# A minibinder for a bacterial mRNA-degrading endonuclease

The target is a bacterial endonuclease that degrades mRNA. Its site combines strands bearing aromatic and aliphatic side chains with loops rich in polar and charged residues.

Target sequence: MVNKNNSKATAKTKKYIPEKGDFIWVEFNPTKGHEQSGYRPAIVITPYENNSVTGLAVVCPITSKVKKYIFEVAFNSTEISGAILVDQLRSIDIKNRKIKFIEKASNKTIADTVGKALALIGS

Starting binder, a helical design of 82 residues: MDENVEKSVRLYRSGKMDYRAFGFWLLDILSGIESVEEKERILEELVRRGLISEKIAKLILRFSETDESLEEFDAEFKRLSQ

Structure prediction before any mutation:
């Protein structure tokens, strides 16, 4: 309780702004229909400059279950491993949403994710 | 112990993952394990290590074996974590 309400460590720093290649924890709001909800890891695919100006970031949710689906990017990182679900990308509000940094994705994982996002949009 | 479970324990212990996030991620991992006996062994070990309560372990096991919604999981998780 005290640590949760103790803002001394956080009051002196700006809020974390996610940037391209960050693995983060984020709560996806319940939506109507078929979209993932709940607290999930995700990878950020929009750059810091966009995110800081707009207050939005485009992210792809992550699952631990690798199914080798065409728009999945499998990865095995130090803190987290699984598959990035590129076809479930979405824009999220980063100003009013609880977000926590996990680790930076490898350059290969970032490139693969962006490449599949481009393929999805162009297909 | 499953490698992804051990990674998540490290994230939880280091503070990079809070208890609710830990519960959601454990559910995701265990949902990919076919053997109920293996799930039970993992959850019992996590309880023994003081990482989750028995109530939370039973909740995770239940939701890993059914198609109940994540919204329901979240509601029950919050209730049981009080």
């Amino acid at each position: 309780m005290v640590n949760k309400n103790n803002s001394k460590a956080t009051a002196k720093t700006k809020k974390y702004i996610p940037e391209k290649g960050d693995f983060i924890w984020v709560e996806f709001n319940p939506t109507k229909g078929h979209e993932q909800s709940g607290y999930r890891p995700a990878i950020v695919i929009t750059p810091y400059e966009n995110n800081s100006v707009t207050g939005l970031a485009v992210v792809c949710p992550i699952t631990s279950k690798v199914k080798k689906y065409i728009f999945e990017v499998a990865f095995n990182s130090t803190e987290i491993s699984g598959a990035i679900l590129v076809d479930q990308l979405r824009s999220i509000d980063i100003k009013n949403r609880k977000i926590k940094f996990i680790e930076k994705a490898s350059n290969k994982t970032i490139a693969d994710t962006v490449g599949k996002a481009l393929a999805l949009i162009g297909s | 112990m499953d490698e992804n479970v051990e990674k998540s324990v490290r994230l939880y212990r280091s503070g990079k993952m809070d208890y609710r996030a830990f519960g959601f991620w454990l559910l995701d991992i265990l949902s990919g394990i076919e053997s109920v006996e293996e799930k039970e062994r993992i959850l019992e070990e996590l309880v023994r290590r003081g990482l989750i309560s028995e109530k939370i372990a039973k909740l995770i096991l239940r939701f890993s074996e059914t198609d109940e919604s994540l919204e329901e999981f979240d509601a029950e998780f919050k209730r049981l974590s009080q």

All structures and outcomes here are a structural model's predictions, plausible but untested by experiment. Each candidate mutates the baseline, the best binder so far. Residues belong to the binder unless marked as the target's.

## The first helix and its loop

Problem: Would G15A with M17Q hurt binding?

Solution: Yes, it is predicted to hurt. In the loop, Gly15's backbone hydrogen-bonds to target Lys100, and Met17 rests against target Trp25. Both contacts vanish, and a new one between Leu11 and that tryptophan apparently cannot compensate.

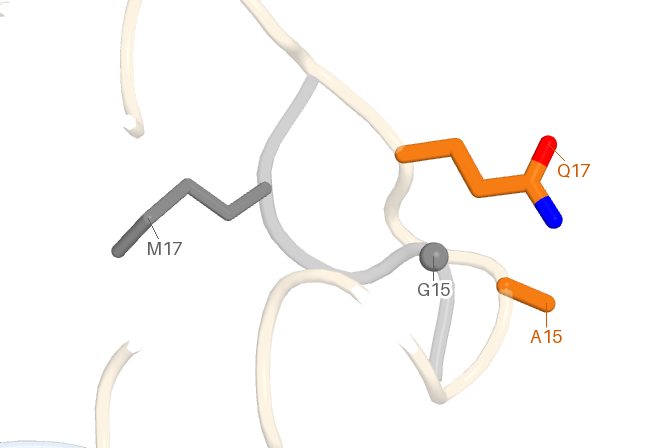
G15A and M17Q, with the old binder overlaid on the new pose: old side chains are gray, new ones orange, and target residues, blue elsewhere, are too distant to appear. Throughout, dashed lines are the polar contacts of just the one model drawn; a bond that most other predictions lack is treated as absent in the text.

Problem: Were the binder to carry K16E, how would it fare?

Solution: Likely far worse than the baseline. Loop residue Lys16 donates a hydrogen bond to the backbone of target Ile102, and the mutant has no reliable pose. Glutamate cannot donate that bond and may repel target Glu79.

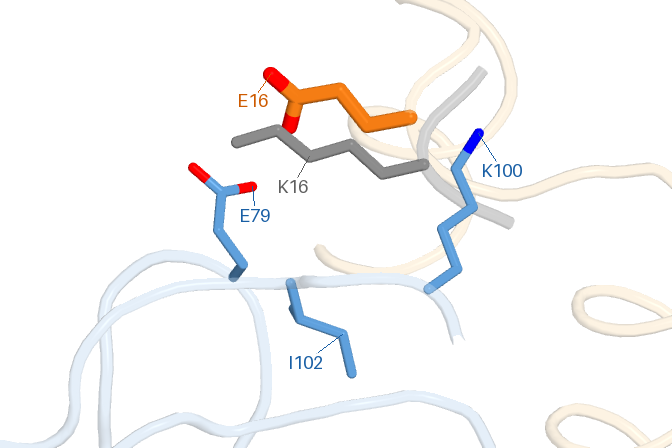
K16E beside target Glu79, Lys100 and Ile102.

Problem: Determine whether binding rises after K7A.

Solution: No, predicted binding falls sharply. From helix 1, Lys7 hydrogen-bonds to target Asn76, Ser81 and the Ser77 backbone, and lies against target Glu79. Alanine lacks both reach and an amino group, which probably explains why no dependable pose remains.

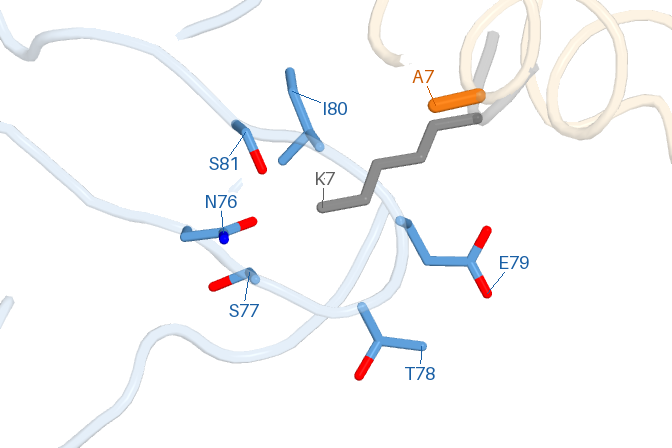
K7A beside target Asn76 through Ser81.

Problem: Would K7E, D28P, L70I and D74E together weaken binding?

Solution: Yes, the model predicts a large loss and cannot place the binder confidently. Position 7 reverses charge, while helix 2 gives up Asp28, which forms salt bridges with target Arg40 and Lys65. Proline may also distort that helix. The two helix 5 mutations are chemically milder, but none of the four is isolated.

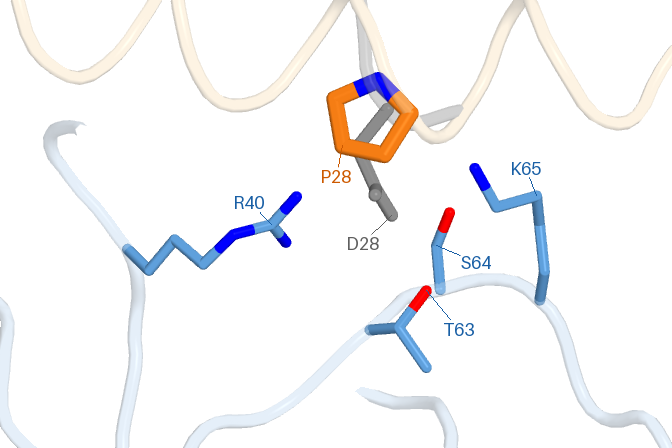
D28P overlaid on the earlier pose, with target Arg40, Thr63, Ser64 and Lys65.

Problem: How would a binder carrying K7N and A21R fare?

Solution: Likely far worse, with no settled pose. Asparagine may be too short to replace Lys7's bonds, and arginine may crowd the spot where Ala21, in helix 2, meets target Trp25 and Tyr39.

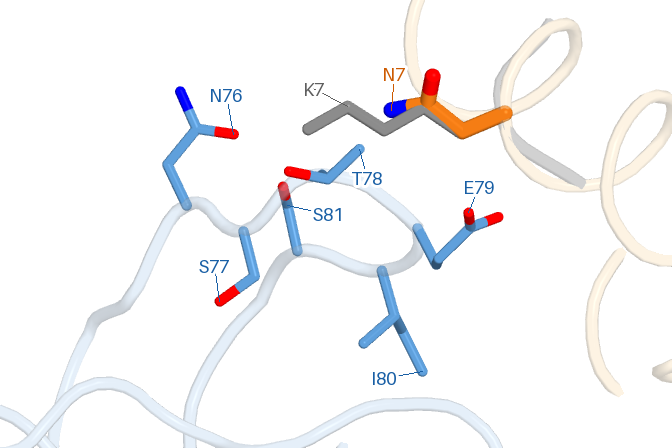
K7N overlaid on the earlier pose, with target Asn76 through Ser81.

Problem: Determine whether binding rises after K7F and G15P.

Solution: No, it is expected to fall steeply, and the pose becomes uncertain. Phenylalanine cannot supply Lys7's hydrogen bonds, while proline restricts the backbone that meets target Lys100. Either could be responsible.

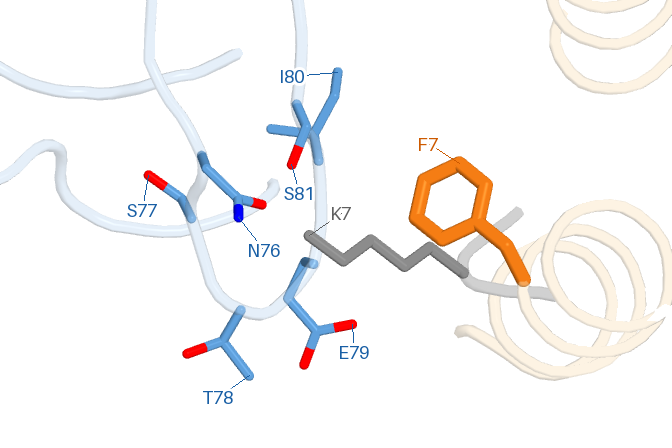
K7F overlaid on the earlier pose, with target Asn76 through Ser81.

## Helices 2 and 5 and the adjoining loops

Problem: Would D67G with L70D hurt binding?

Solution: No, it should actually help. Loop position 67 has no lasting contact before or after. In helix 5, Leu70 grazes target Ser37 and Arg40, whereas Asp70 grazes target Gln36. An acid may suit this polar patch, though these contacts do not explain the gain. Both mutations enter the baseline.

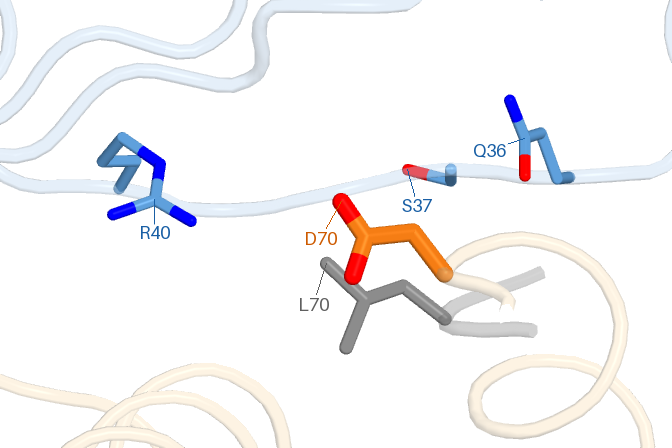
L70D beside target Gln36, Ser37 and Arg40.

Problem: Were the binder to carry N4E, K16F, W25L and I29N, how would it fare?

Solution: Likely far worse. The binder's Trp25, in helix 2, spans target Trp25, Pro41, Ile62, Thr63, Ser64 and Ile80, while leucine reaches only the tryptophan. Phe16 gains packing, and Glu4 and Asn29 hydrogen-bond to target Ser64, but Leu11, Gly15 and Asp28 each lose a contact. Scattered gains seemingly cannot offset these losses.

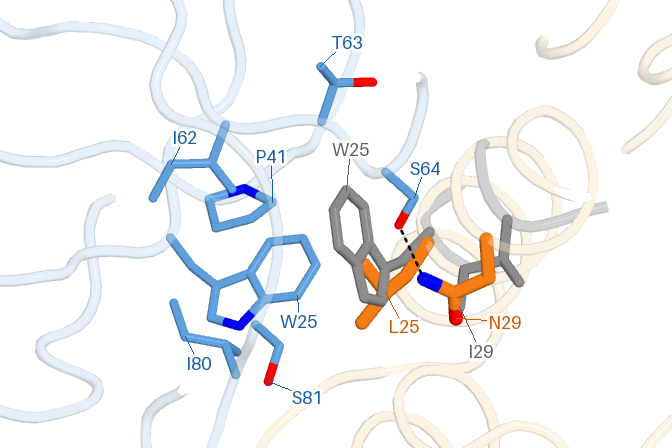
W25L and I29N with target Trp25, Pro41, Ile62, Ser64 and their neighbours.

Problem: Determine whether binding rises after K16R.

Solution: No, predicted binding stays about flat. Arginine trades the bond to target Ile102 for a salt bridge with target Glu79, while Ala21 loses target Trp25 and Asp28 loses target Arg40. Keeping the positive charge may be what makes this tolerable. The baseline retains Lys16.

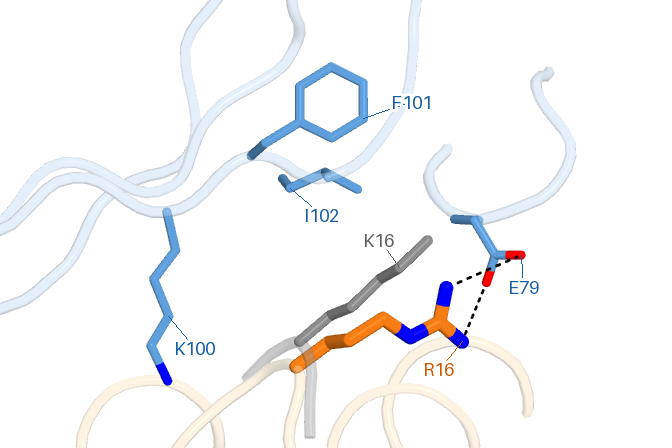
K16R beside target Glu79, Lys100, Phe101 and Ile102.

Problem: Would I29L with K78Y hurt binding?

Solution: Yes, it is predicted to. Leu29, in helix 2, keeps the backbone hydrogen bond to target Ser64 and adds packing there. Position 78, in helix 5, has no stable contact either way. The contacts leave the loss unexplained.

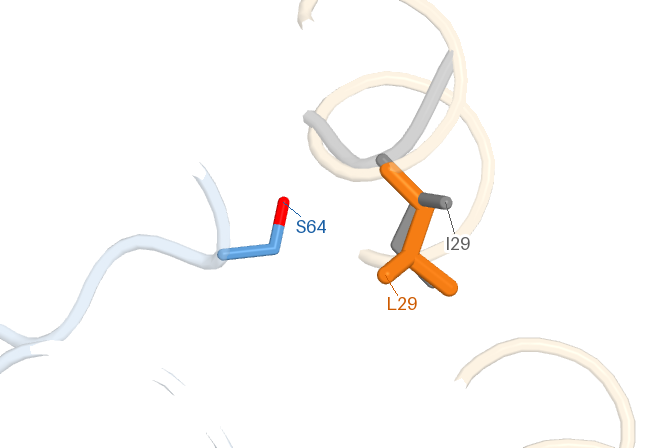
I29L beside target Ser64.

## Around the target's aromatic patch

Problem: How would a binder with M17I, R20Q, E44Q and F77L fare?

Solution: Likely better than the baseline. Ile17 preserves the packing against target Trp25. Gln20, in helix 2, still meets target Tyr39 but drops arginine's salt bridge with target Glu27, so that bridge appears dispensable. Positions 44 and 77 make no steady contact. The source of the gain is unclear, and all four carry forward.

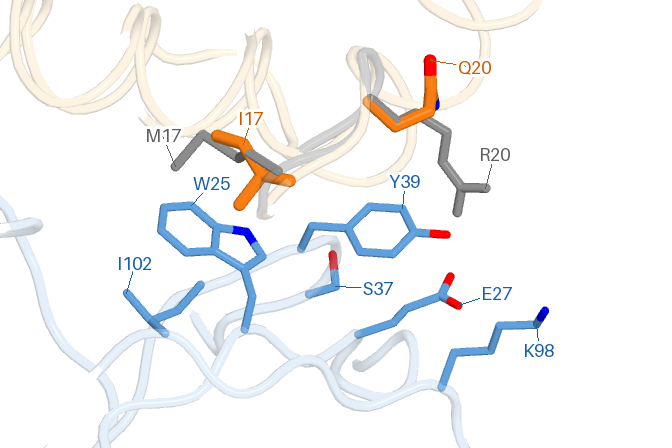
R20Q and M17I with target Trp25, Glu27, Tyr39 and their neighbours.

Problem: Determine whether binding rises after N4E, W25R, D28N and D70P.

Solution: No, computed binding drops greatly, with no trustworthy pose. Asn4 contributes little contact, but arginine puts a charge into the largely nonpolar seat of binder Trp25. The candidate also removes two acids: Asp28, paired with target Lys65, and Asp70, now paired with target Arg40. These losses plausibly add up.

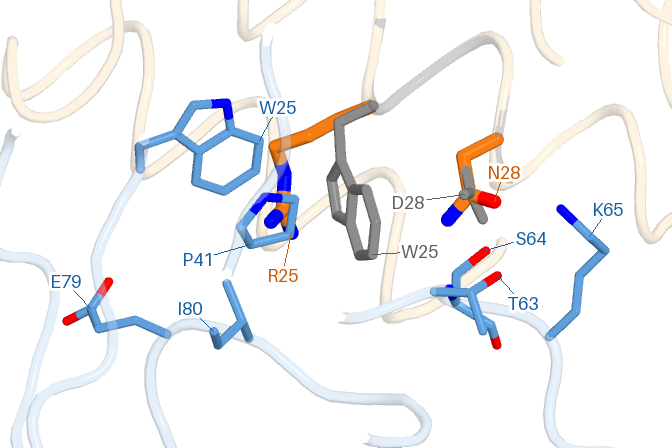
W25R and D28N overlaid on the earlier pose, with target Trp25, Pro41 and Thr63 through Lys65.

Problem: Would L11Y with Q20M weaken binding?

Solution: Yes, severely, according to the model, which finds no convincing pose. Leu11, in helix 1, fits against target Glu79 and Ile102, where tyrosine may be too bulky. The change facing target Tyr39 at position 20 could also contribute.

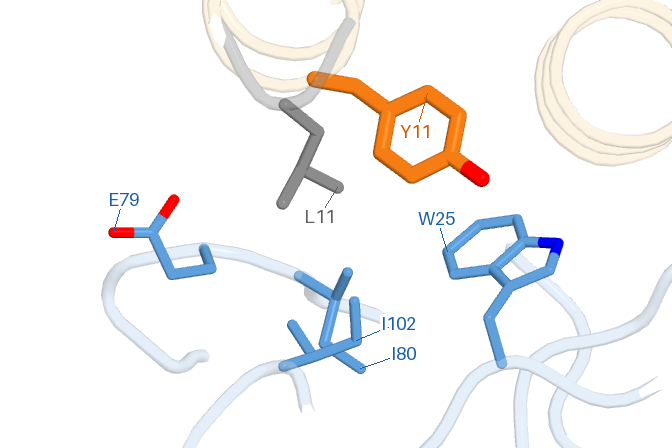
L11Y overlaid on the earlier pose, with target Trp25, Glu79, Ile80 and Ile102.

Problem: Were the binder to carry E3S, R10A, K16F and A21P, how would it fare?

Solution: Likely far worse, and its placement is uncertain. Glu3 and Arg10 hardly engage the target, so suspicion falls on the others. Phenylalanine cannot reproduce Lys16's bonds, now to both target Glu79 and Ile102, and proline may kink helix 2.

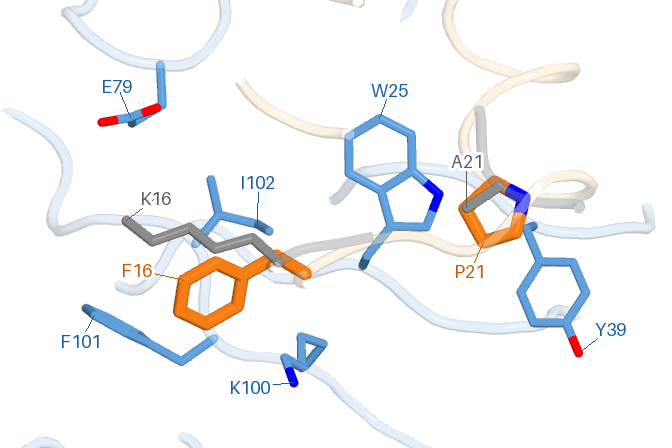
K16F and A21P overlaid on the earlier pose, with target Trp25, Tyr39, Glu79 and Ile102.

## The periphery and the target's polar loops

Problem: Determine whether binding rises after Y19F.

Solution: Yes, predicted binding rises. Neither ring at this helix 2 position steadily touches the target, so contacts offer no explanation. Removing the hydroxyl might improve the binder's own packing. Phe19 joins the baseline.

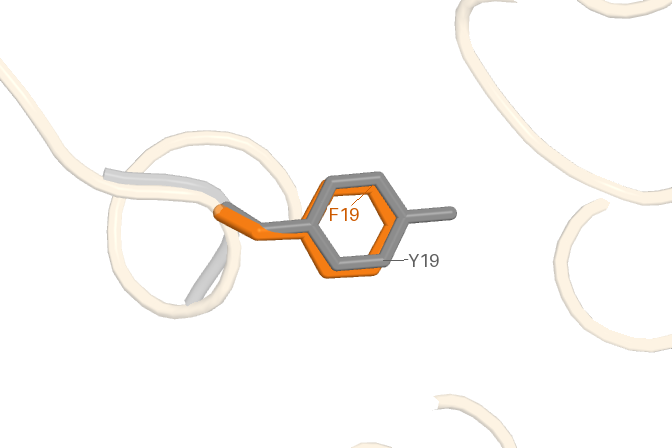
Y19F, with no target residue near enough to draw.

Problem: Would V9I with R79E hurt binding?

Solution: No, there is likely no real effect. These positions, in helices 1 and 5, lack stable target contacts before and after, although Lys7 gains packing against target Ile80. Neither mutation is kept.

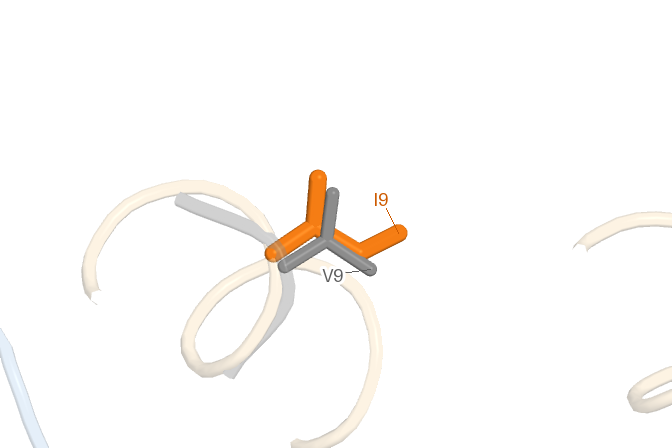
V9I, with no target residue near enough to draw.

Problem: How would a binder carrying K7R and D28E fare?

Solution: Likely far worse. Arg7 keeps the hydrogen bonds but no longer rests on target Glu79. Glu28 still bonds to target Thr63 and Ser64 but lacks the salt bridges to target Arg40 and Lys65. Both charges are conserved, which suggests that length and shape matter.

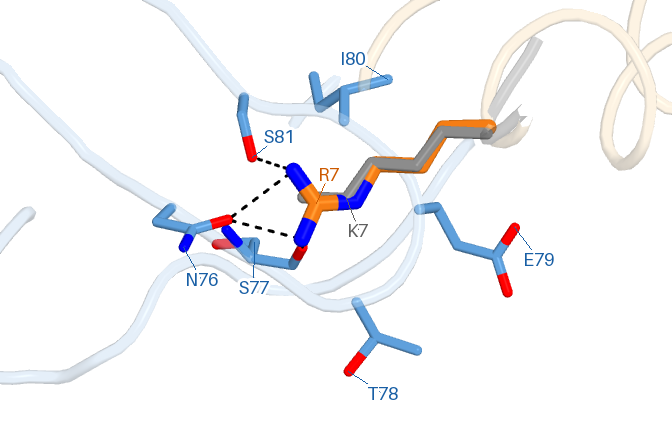
K7R beside target Asn76 through Ser81.

Problem: Determine whether binding rises after K7R, Q20M, E40Q and R79E.

Solution: No, modelled binding falls sharply. Arg7 and Met20 retain their predecessors' contacts, and positions 40 and 79 still have no steady ones. Leu11 loses target Ile102, which hardly explains so large a drop. K7R and Q20M each recur from poorly faring candidates, but neither is tested alone.

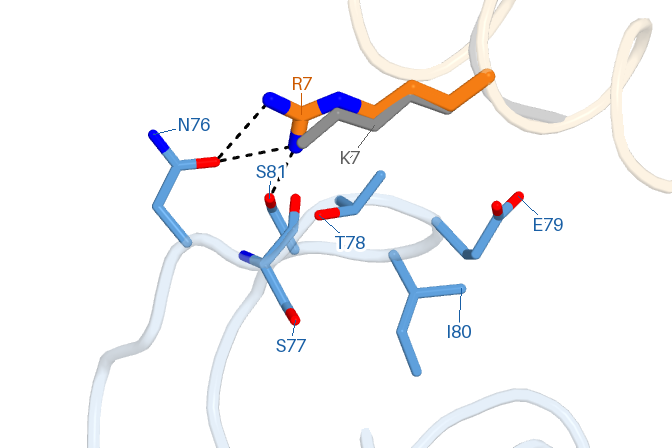
K7R in this candidate, beside target Asn76 through Ser81.

## The whole interface

The best design is the Y19F candidate, which also carries M17I, R20Q, E44Q, D67G, L70D and F77L. It is predicted to bind far better than the start, with a confidently modelled interface.

Final sequence: MDENVEKSVRLYRSGKIDFQAFGFWLLDILSGIESVEEKERILQELVRRGLISEKIAKLILRFSETGESDEEFDAELKRLSQ

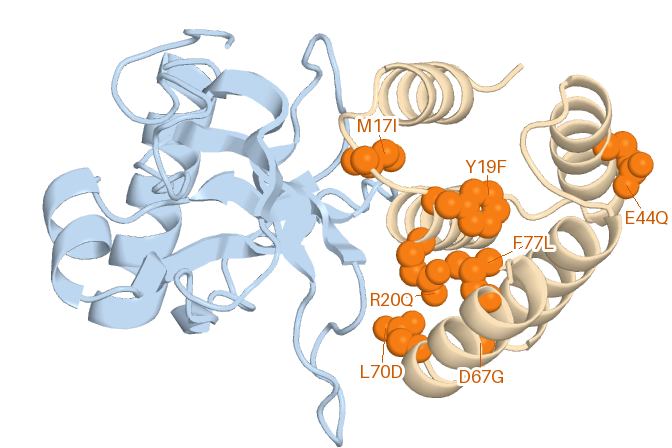
The final complex, with the target pale blue, the binder pale orange and side chains that differ from the start as orange spheres.

The predictions favor a nonpolar center: a broad tryptophan at binder position 25, with Leu11, Ile17 and a small Ala21 around target Trp25, and Gln20 and Phe24 against target Tyr39.

Around it, they favor lysine at 7 for the target's Asn76 to Ser81 loop, a positive residue at 16, and Asp18 opposite target Lys98. Asp28 pairs with target Arg40 and Lys65, and Asp70 engages target Ser37 and Arg40. Away from direct contact, phenylalanine is preferred to tyrosine at 19.

They argue against truncating Lys7 or making position 16 acidic. Less certainly, since the evidence comes from combined mutations, they disfavor replacing binder Trp25 or Asp28, enlarging positions 11 or 21, and putting proline into the contacting helices.